Designing a nanobody against a DRBM domain-containing protein

A protein face built mostly of beta strands poses a mixed chemical problem: a binder must cover greasy side chains while finding partners for charges and exposed backbone. Here that face belongs to a DRBM domain-containing protein from the Patescibacteria group, and the binder is a nanobody. All structures and effects below are a structural model's predictions, plausible but unverified by experiment.

Target sequence, possibly a single domain: MDQKENGYRAAAKFILENVVCELPEIIEKKLYMDPKSRFQERAQEKESITPSYRVMEESGPDHDKKFVVGVYLGEELIAEGKGSSKQEAQKDAALRALENRGW

Starting nanobody: QVQLVESGGGSVQAGGSLRLSCAASGNIRRVAILGWFRQGPGKEREGVASIVRVTDRTYYTDSVKGRFTISQDNAKNTIYLQMNSLKPEDTAMYFCAGSGRPPISGLDPEDFEYWGRGTQVTVSS

The predicted pose of the binder on its target:
């Protein structure tokens, strides 16, 4: 039912912030749920597995770090994400994992 | 329990080309990265090229950039190393290797868990 939530994230945030929509707390929380929380929810629902995240690569000078993070279900690598921090890379990896699984 | 079987090695004159293949079997879902390593006479084993299976992200050692290309066919669970413009310095036993854990560099032998038996490449001048 909520398979389109990824495509709504930016648009839903803008609408909620500018239109003052009166959404139930659960629905609003789900519209703004970050990709890591959404992927964890989907992975538990679909496969009863909690995702894990591992740094695959770290490069660049201290003031301009680049991270590549992989997201795993058990021993299987599902996707990789990139970012200037580990958390940003984890969010990107989760988003790509949702896309790869069609969740 | 991952098995890696190399093929395609042989003898070739300098300037020539060879294509190595590595077929992976067993629990391949545990393998996040596959790659090629080589060991020349009296030398330590060194990384040549590797590829992340789900993204095609690649690593190459500097001495082979522009000459070697790693690729994969996930339907056949096989990686390839196309070696062009071969030099006598490329003479080595070439090993296929794999790992489920995240290698920092992608080319460090200590980060790899599974190893093939190797295929000899000899480049004559």
């Amino acid at each position: 039912m909520d398979q389109k939530e990824n495509g709504y994230r930016a648009a839903a945030k803008f609408i909620l912030e500018n239109v003052v929509c009166e959404l139930p707390e659960i629905i609003e929380k789900k519209l703004y749920m970050d990709p890591k929380s959404r992927f964890q929810e989907r992975a538990q629902e679909k496969e009863s597995i909690t995702p894990s995240y591992r740094v695959m690569e770290e490069s660049g000078p201290d003031h301009d770090k680049k991270f590549v993070v992989g997201v795993y279900l058990g021993e299987e690598l599902i996707a990789e994400g990139k970012g200037s921090s580990k958390q940003e890379a984890q969010k990107d990896a989760a988003l790509r994992a949702l896309e790869n699984r069609g969740w | 329990q991952v098995q890696l079987v190399e093929s395609g090695g042989g003898s070739v004159q300098a300037g020539g080309s060879l294509r190595l293949s590595c077929a992976a079997s067993g629990n391949i879902r545990r393998v996040a990265i596959l790659g090629w390593f080589r060991q020349g006479p009296g030398k330590e084993r060194e990384g040549v090229a590797s590829i992340v299976r789900v993204t095609d992200r690649t690593y190459y050692t500097d001495s082979v950039k522009g000459r070697f290309t790693i690729s994969q066919d996930n339907a056949k669970n096989t990686i390839y190393l196309q070696m062009n413009s071969l030099k006598p310095e490329d003479t080595a036993m070439y090993f296929c290797a794999g790992s489920g854990r995240p290698p920092i560099s992608g080319l460090d032998p200590e980060d790899f868990e599974y190893w093939g038996r190797g295929t000899q490449v000899t480049v004559s001048s």

Numbering runs sequentially along each chain, not by an antibody scheme. Every swap is made in the parent, the leading nanobody at that point, and is carried forward only if the new design is predicted to be better.

Design 1. Problem: The starting nanobody has no reliable modelled position on the target. Is swapping Thr55 to Ser, in CDR2, deleterious to binding? Solution: No; it is predicted to be highly advantageous, and this becomes the parent. Ser55 rests against target Glu80 and hydrogen-bonds to it. Losing threonine's methyl group probably lets the hydroxyl fit beside the carboxylate.

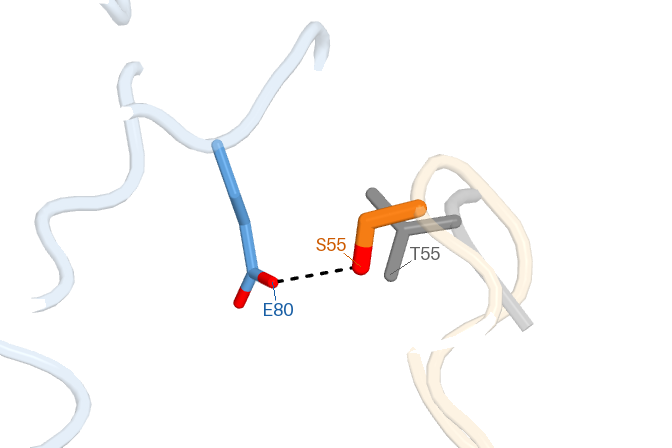
Thr55 to Ser beside target Glu80, with the old side chain gray, the new one orange and target residues blue. These views use one predicted model apiece and draw its polar contacts as dashes; the discussion ignores those that don't recur across predictions.

Design 2. Problem: In CDR3, Ile104 and Ser105 make no lasting contact with the target. Would Ile104 to Met with Ser105 to Gly hurt how this binder sticks? Solution: No, it should help, actually, and the parent now carries both. Met104 lies against target Met56, Gly105 grazes target Glu57, and binder Pro102 gains a backbone hydrogen bond to target Arg54. Methionine's reach and glycine's flexibility may both help the loop settle.

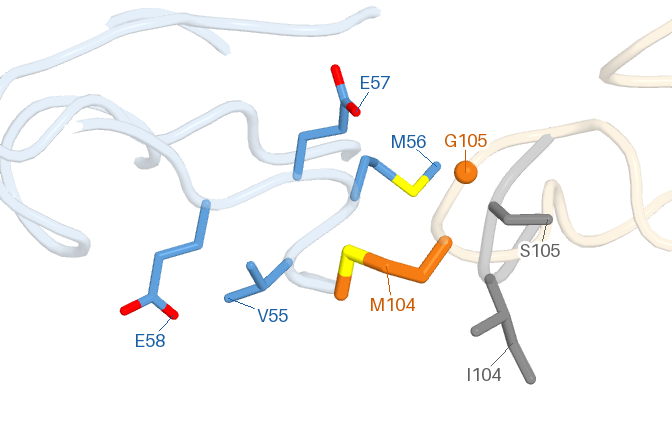
Ile104 to Met and Ser105 to Gly, with target Val55, Met56, Glu57 and Glu58.

Design 3. Problem: Arg30 in CDR1 forms a salt bridge with target Glu75, while Arg101 in CDR3 sits near the similarly charged target Arg54. Should Arg30 to Ile with Arg101 to Asp be avoided? Solution: Yes, predicted binding drops sharply. Asp101 pairs with target Arg54, but Ile30 loses contact, the nanobody shifts and Pro102's backbone bond disappears. The new salt bridge apparently cannot repay those losses.

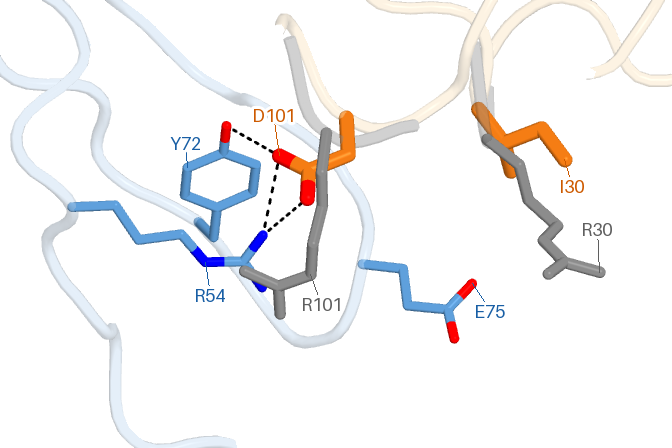
Arg30 to Ile and Arg101 to Asp, with target Arg54, Tyr72 and Glu75.

Design 4. Problem: Val54 in CDR2 nestles against target Leu77, Ile78 and Ala79, and Arg101 neighbors target Arg54. Is Val54 to Ile with Arg101 to His deleterious? Solution: Yes, deleterious, by prediction. His101 hydrogen-bonds to target Arg54 and binder Arg29 pairs with target Glu76, but Ile54 leaves target Ile78 and Pro102's bond goes. Either swap could be responsible.

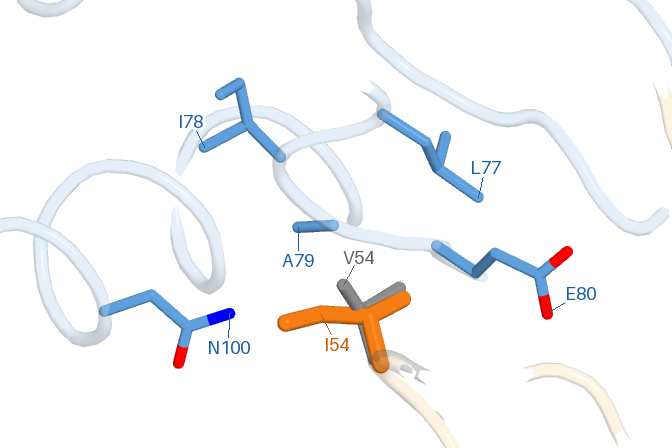
Val54 to Ile, with target Leu77, Ile78, Ala79 and Glu80.

Design 5. Problem: Pro102 touches target Met56 and bonds to target Arg54, while Gly105 skims target Glu57. Would Pro102 to Met with Gly105 to Lys hurt? Solution: Yes, it's predicted to hurt badly. Met102 keeps only the target Met56 contact, Lys105 finds no partner, and binder Gly100 loses its backbone hydrogen bond to target Tyr72. Replacing both a proline and a glycine may reshape the loop.

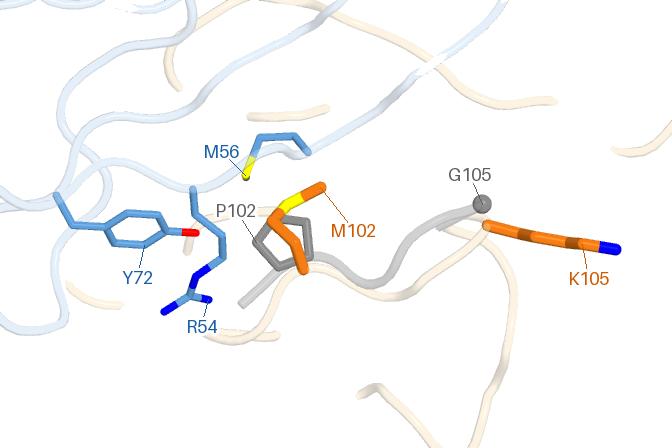
Pro102 to Met and Gly105 to Lys, with target Arg54, Met56 and Tyr72.

Design 6. Problem: Ser55 bonds to target Glu80, and Pro102 meets target Arg54 and Met56. Should Ser55 to Asn with Pro102 to Trp be avoided? Solution: Yes, expected binding falls steeply. The model can no longer place the nanobody reliably. Both replacements are bulkier, so crowding at either position is plausible.

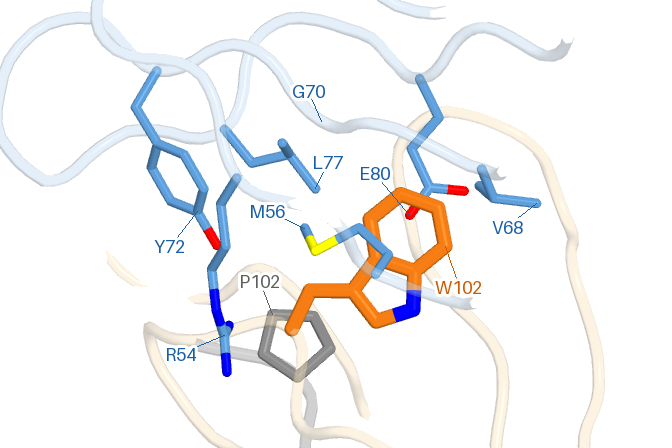
Pro102 to Trp, laid onto the parent's pose, with target Arg54, Met56, Tyr72, Leu77 and Glu80.

Design 7. Problem: Val54 sits against the target strand from Leu77 to Ala79. Is Val54 to Phe deleterious? Solution: Yes, it is predicted to be severely so. This swap alone leaves the binding arrangement uncertain. The patch is hydrophobic, but probably has too little room for an aromatic ring.

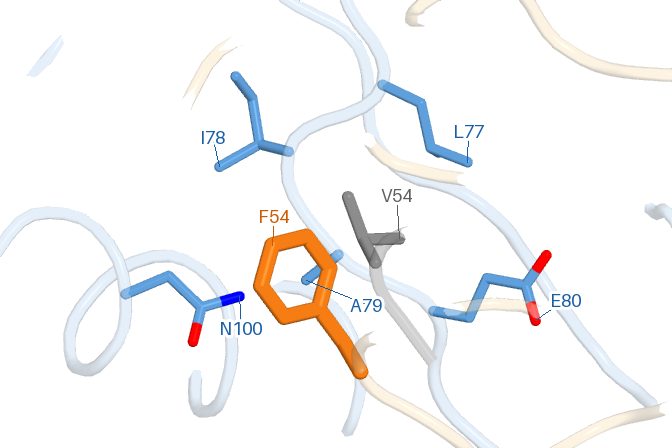
Val54 to Phe, with target Leu77, Ile78, Ala79 and Glu80.

Design 8. Problem: Gly105 only brushes target Glu57. Would Gly105 to Asn hurt? Solution: Yes, it's predicted to. Asn105 holds nothing on the target, and Pro102's bond is lost. Binder Arg29 pairs with target Glu76 but also nears binder Arg101, another positive charge. The loop may need a backbone turn that glycine makes most easily.

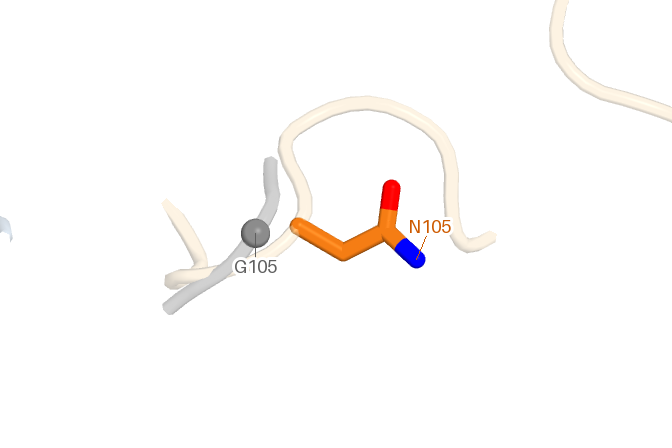
Gly105 to Asn, with no target residue near enough to show.

Design 9. Problem: Again Gly105 lies lightly against target Glu57. Should Gly105 to Asp be avoided? Solution: Yes, computed binding drops a long way. Asp105 is unengaged, the backbone bonds of binder Gly100 and Pro102 both vanish, and binder Arg29 trades snug contact with target Glu76 for a salt bridge. Repulsion from target Glu57 may add to the cost of losing glycine.

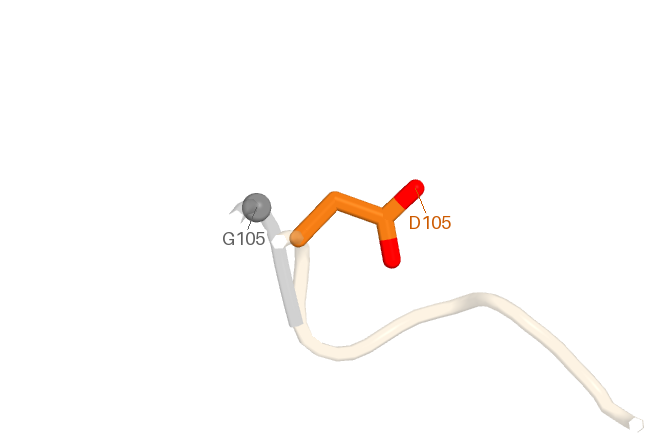
Gly105 to Asp, with no target residue within range.

Design 10. Problem: Pro102 and Met104 both lean on target Met56, and Pro102 also bonds to target Arg54. Is Pro102 to Tyr with Met104 to Tyr deleterious? Solution: Yes, strongly, in the model. Both tyrosines touch target Met56; Tyr102 hydrogen-bonds to target Glu80, and Tyr104 reaches target Glu57 and Glu58. Yet the bond to target Arg54 goes, and binder Arg29 approaches binder Arg101. Broader contact seemingly cannot replace the original fit.

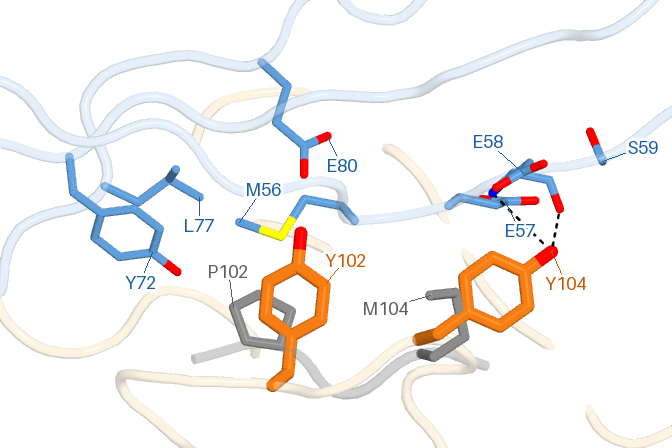
Pro102 to Tyr and Met104 to Tyr, with target Met56, Glu57, Glu58 and Glu80.

Design 11. Problem: Gly100 in CDR3 hydrogen-bonds through its backbone to target Tyr72. Would Gly100 to Thr hurt? Solution: Yes, it is expected to. Thr100 merely grazes that tyrosine and Pro102's bond is lost, although binder Arg29 pairs with target Glu76. A branched side chain probably disturbs the backbone's close approach.

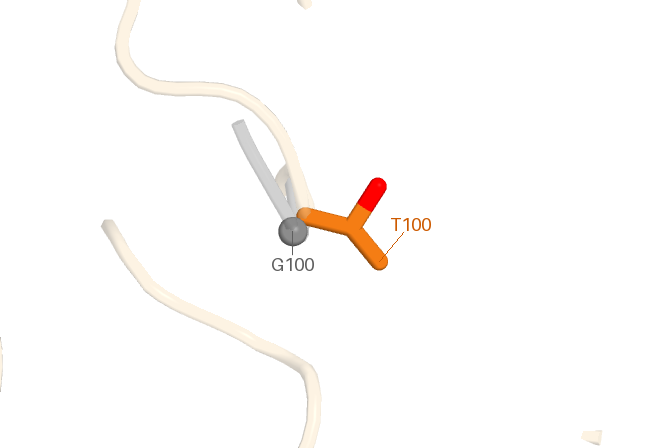
Gly100 to Thr, with no target residue close enough to appear.

Design 12. Problem: Pro102 bonds to target Arg54 and, with Met104, covers target Met56. Should Pro102 to Ala with Met104 to Pro be avoided? Solution: Yes, predicted binding drops. Ala102 only skims target Met56, Tyr72 and Glu80, and Pro104 scarcely reaches the same methionine. The smaller pair likely leaves it poorly covered.

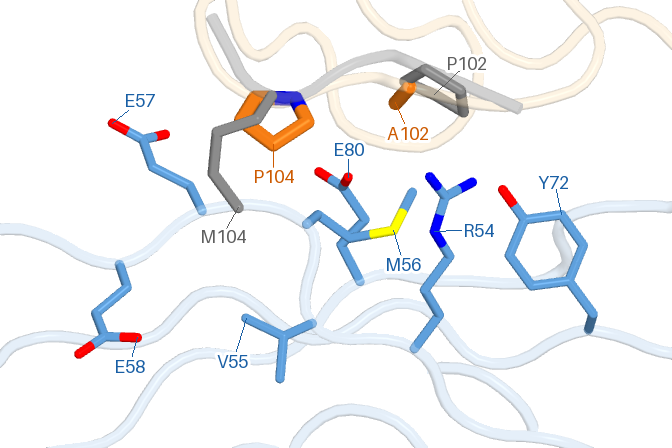
Pro102 to Ala and Met104 to Pro, with target Arg54, Met56, Tyr72 and Glu80.

Design 13. Problem: Ser55 bonds to target Glu80, and Met104 rests on target Met56. Is Ser55 to Gly with Met104 to Arg deleterious? Solution: Yes, the model finds it deleterious. Neither new residue engages the target. Binder Arg30 settles against target Glu75, but binder Val54 leaves target Ile78 and Pro102's bond goes. Losing the hydroxyl and the greasy contact could each contribute.

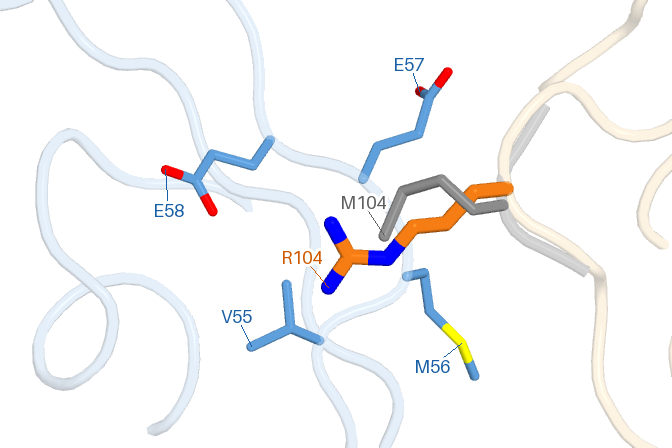
Met104 to Arg, with target Val55, Met56, Glu57 and Glu58.

Design 14. Problem: Arg29 in CDR1 lies against target Glu76, and Met104 against target Met56. Would Arg29 to Ser with Met104 to Glu hurt? Solution: Yes, it's predicted to hurt. Ser29 keeps its neighbor, but Glu104 makes no lasting contact and Pro102's bond is lost. A charge probably suits target Met56 poorly, though removing the arginine may also matter.

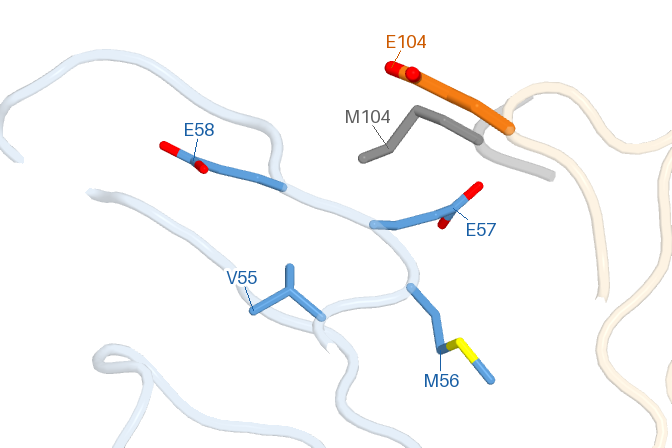
Met104 to Glu, with target Val55, Met56, Glu57 and Glu58.

Design 15. Problem: Val52 in CDR2 brushes target Leu77 and Glu80, and Arg101 is near target Arg54. Should Val52 to Pro with Arg101 to Ser be avoided? Solution: Yes, predicted binding drops heavily. No dependable docking remains to explain why, although proline could distort the backbone leading into CDR2.

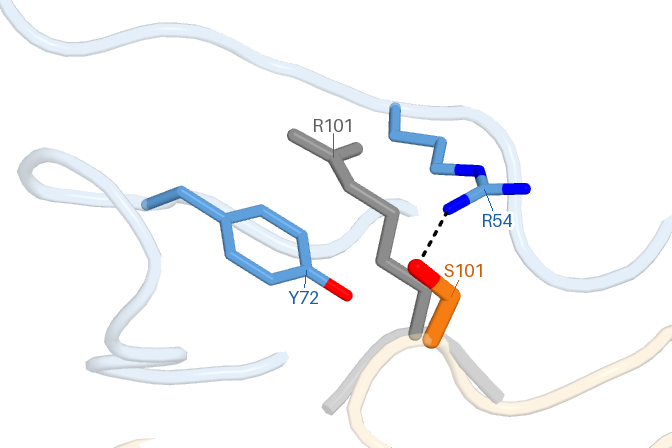
Arg101 to Ser, with target Arg54 and Tyr72.

Design 16. Problem: Pro109 and Asp111 in CDR3 have no persistent target contacts. Is Pro109 to Ala with Asp111 to Ala deleterious? Solution: No; it is predicted to be advantageous, and this becomes the parent. Neither alanine engages the target, but binder Gly105 gains a backbone hydrogen bond to target Glu57. The effect seems indirect, perhaps a relaxed loop or less negative charge facing an acidic surface.

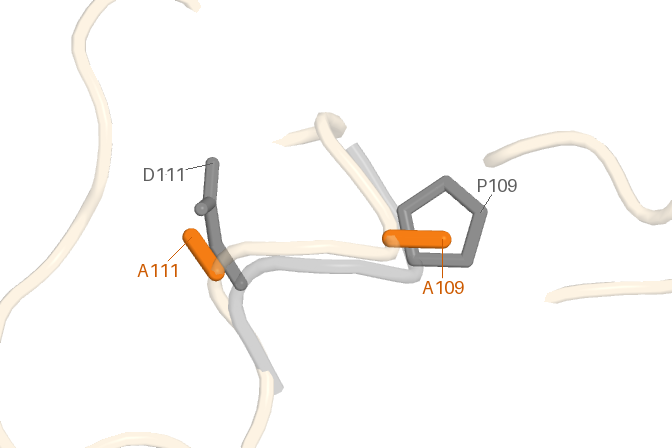
Pro109 to Ala and Asp111 to Ala, with no target residue nearby to draw.

Design 17. Problem: Val54 contacts target Leu77, Ile78 and Ala79, and Pro102 holds target Arg54 and Met56. Would Val54 to Ile with Pro102 to Val hurt? Solution: Yes, it should hurt considerably. Both keep their hydrophobic contacts, but the backbone bonds from binder positions 102 and 105 disappear, and binder Arg101 no longer rests against target Arg54. Losses clustered in CDR3 suggest, without proving, that the proline matters more.

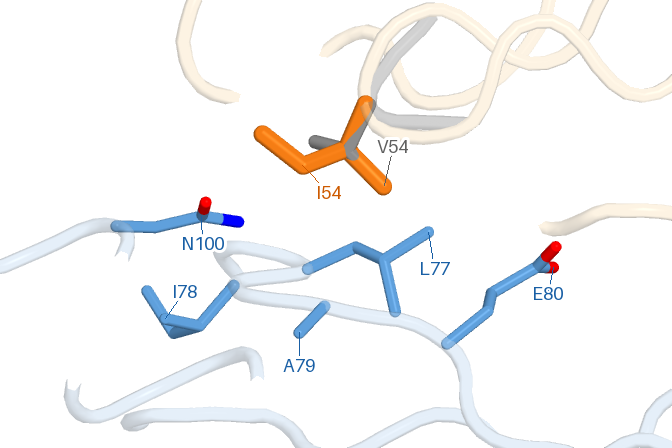
Val54 to Ile, with target Leu77, Ile78, Ala79 and Glu80.

Design 18. Problem: Ala32 in CDR1 sits against target Leu77, and Pro103 in CDR3 grazes target Glu57. Should Ala32 to Gly with Pro103 to Leu be avoided? Solution: Yes, expected binding drops greatly. Gly32 only brushes target Leu77, and Leu103 skims target Met56. Binder Val52 and Pro102 close in on target Glu80 and Arg54 respectively, but binder Tyr59 and Arg101 lose packing, and Gly100's bond breaks. Both swaps may loosen the loops.

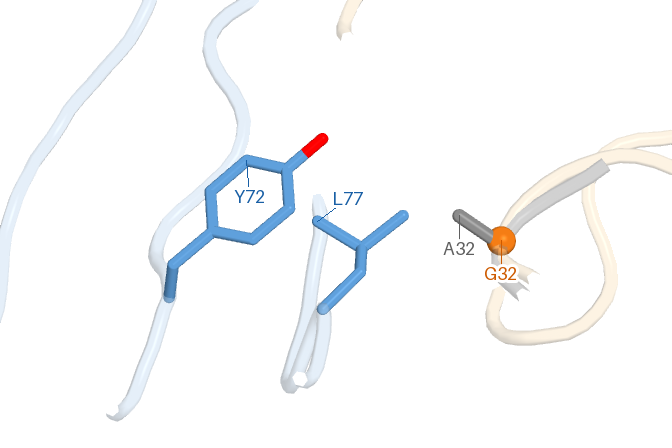
Ala32 to Gly, with target Tyr72 and Leu77.

Design 19. Problem: Val52 lightly touches target Leu77 and Glu80, and Arg101 lies against target Arg54. Is Val52 to Leu with Arg101 to Thr deleterious? Solution: Yes, deleterious, as modelled. Leu52 presses on target Glu80, while Thr101 only grazes target Arg54 and Tyr72. Arginine's long side chain may supply contact worth its repulsion, though the leucine could share the blame.

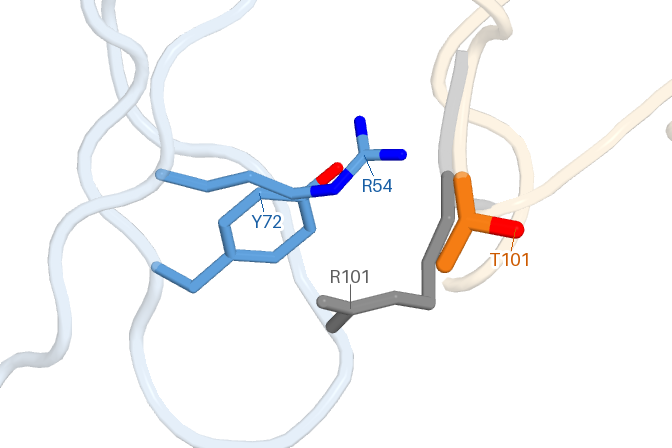
Arg101 to Thr, with target Arg54 and Tyr72.

The best overall is design 16, predicted to bind far better than the start, with a confidently modelled interface. It carries Thr55 to Ser, Ile104 to Met, Ser105 to Gly, Pro109 to Ala and Asp111 to Ala.

Final nanobody: QVQLVESGGGSVQAGGSLRLSCAASGNIRRVAILGWFRQGPGKEREGVASIVRVSDRTYYTDSVKGRFTISQDNAKNTIYLQMNSLKPEDTAMYFCAGSGRPPMGGLDAEAFEYWGRGTQVTVSS

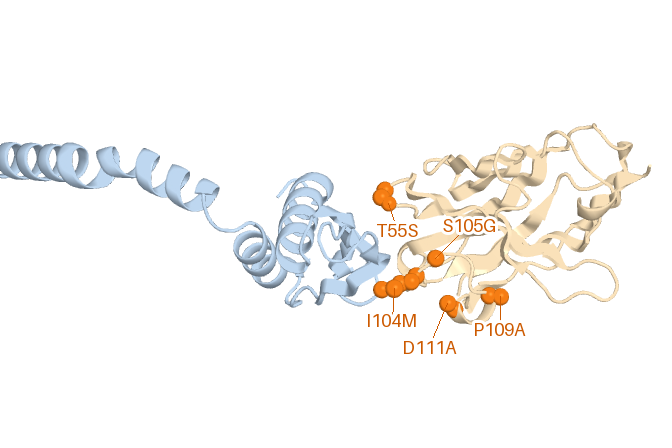
The final complex, target pale blue and binder pale orange, with side chains that differ from the start as orange spheres.

What does this target want? The predictions favor compact hydrophobic side chains, binder Ala32 and Val54, against target Leu77, with the valine extending to target Ile78 and Ala79. They favor a small hydroxyl, binder Ser55, at target Glu80. Other partners ring the acidic surface: binder Arg29 lies against target Glu76, Arg30 pairs with target Glu75, Arg57 bridges target Glu57 and Glu80 while touching target Val68, and Tyr59 hydrogen-bonds to target Glu57.

In CDR3 they favor backbone hydrogen bonds, from Gly100 to target Tyr72, Pro102 to target Arg54 and Gly105 to target Glu57. Pro102 also covers target Met56; Met104 does so in earlier models but is not among the final contacts.

The predictions argue against an aromatic ring at binder position 54 and against replacing either CDR3 glycine. Less certainly, since these swaps came in pairs, they discourage a charge at binder position 104 and replacing Pro102 or Arg101, even for a new salt bridge or hydrogen bond.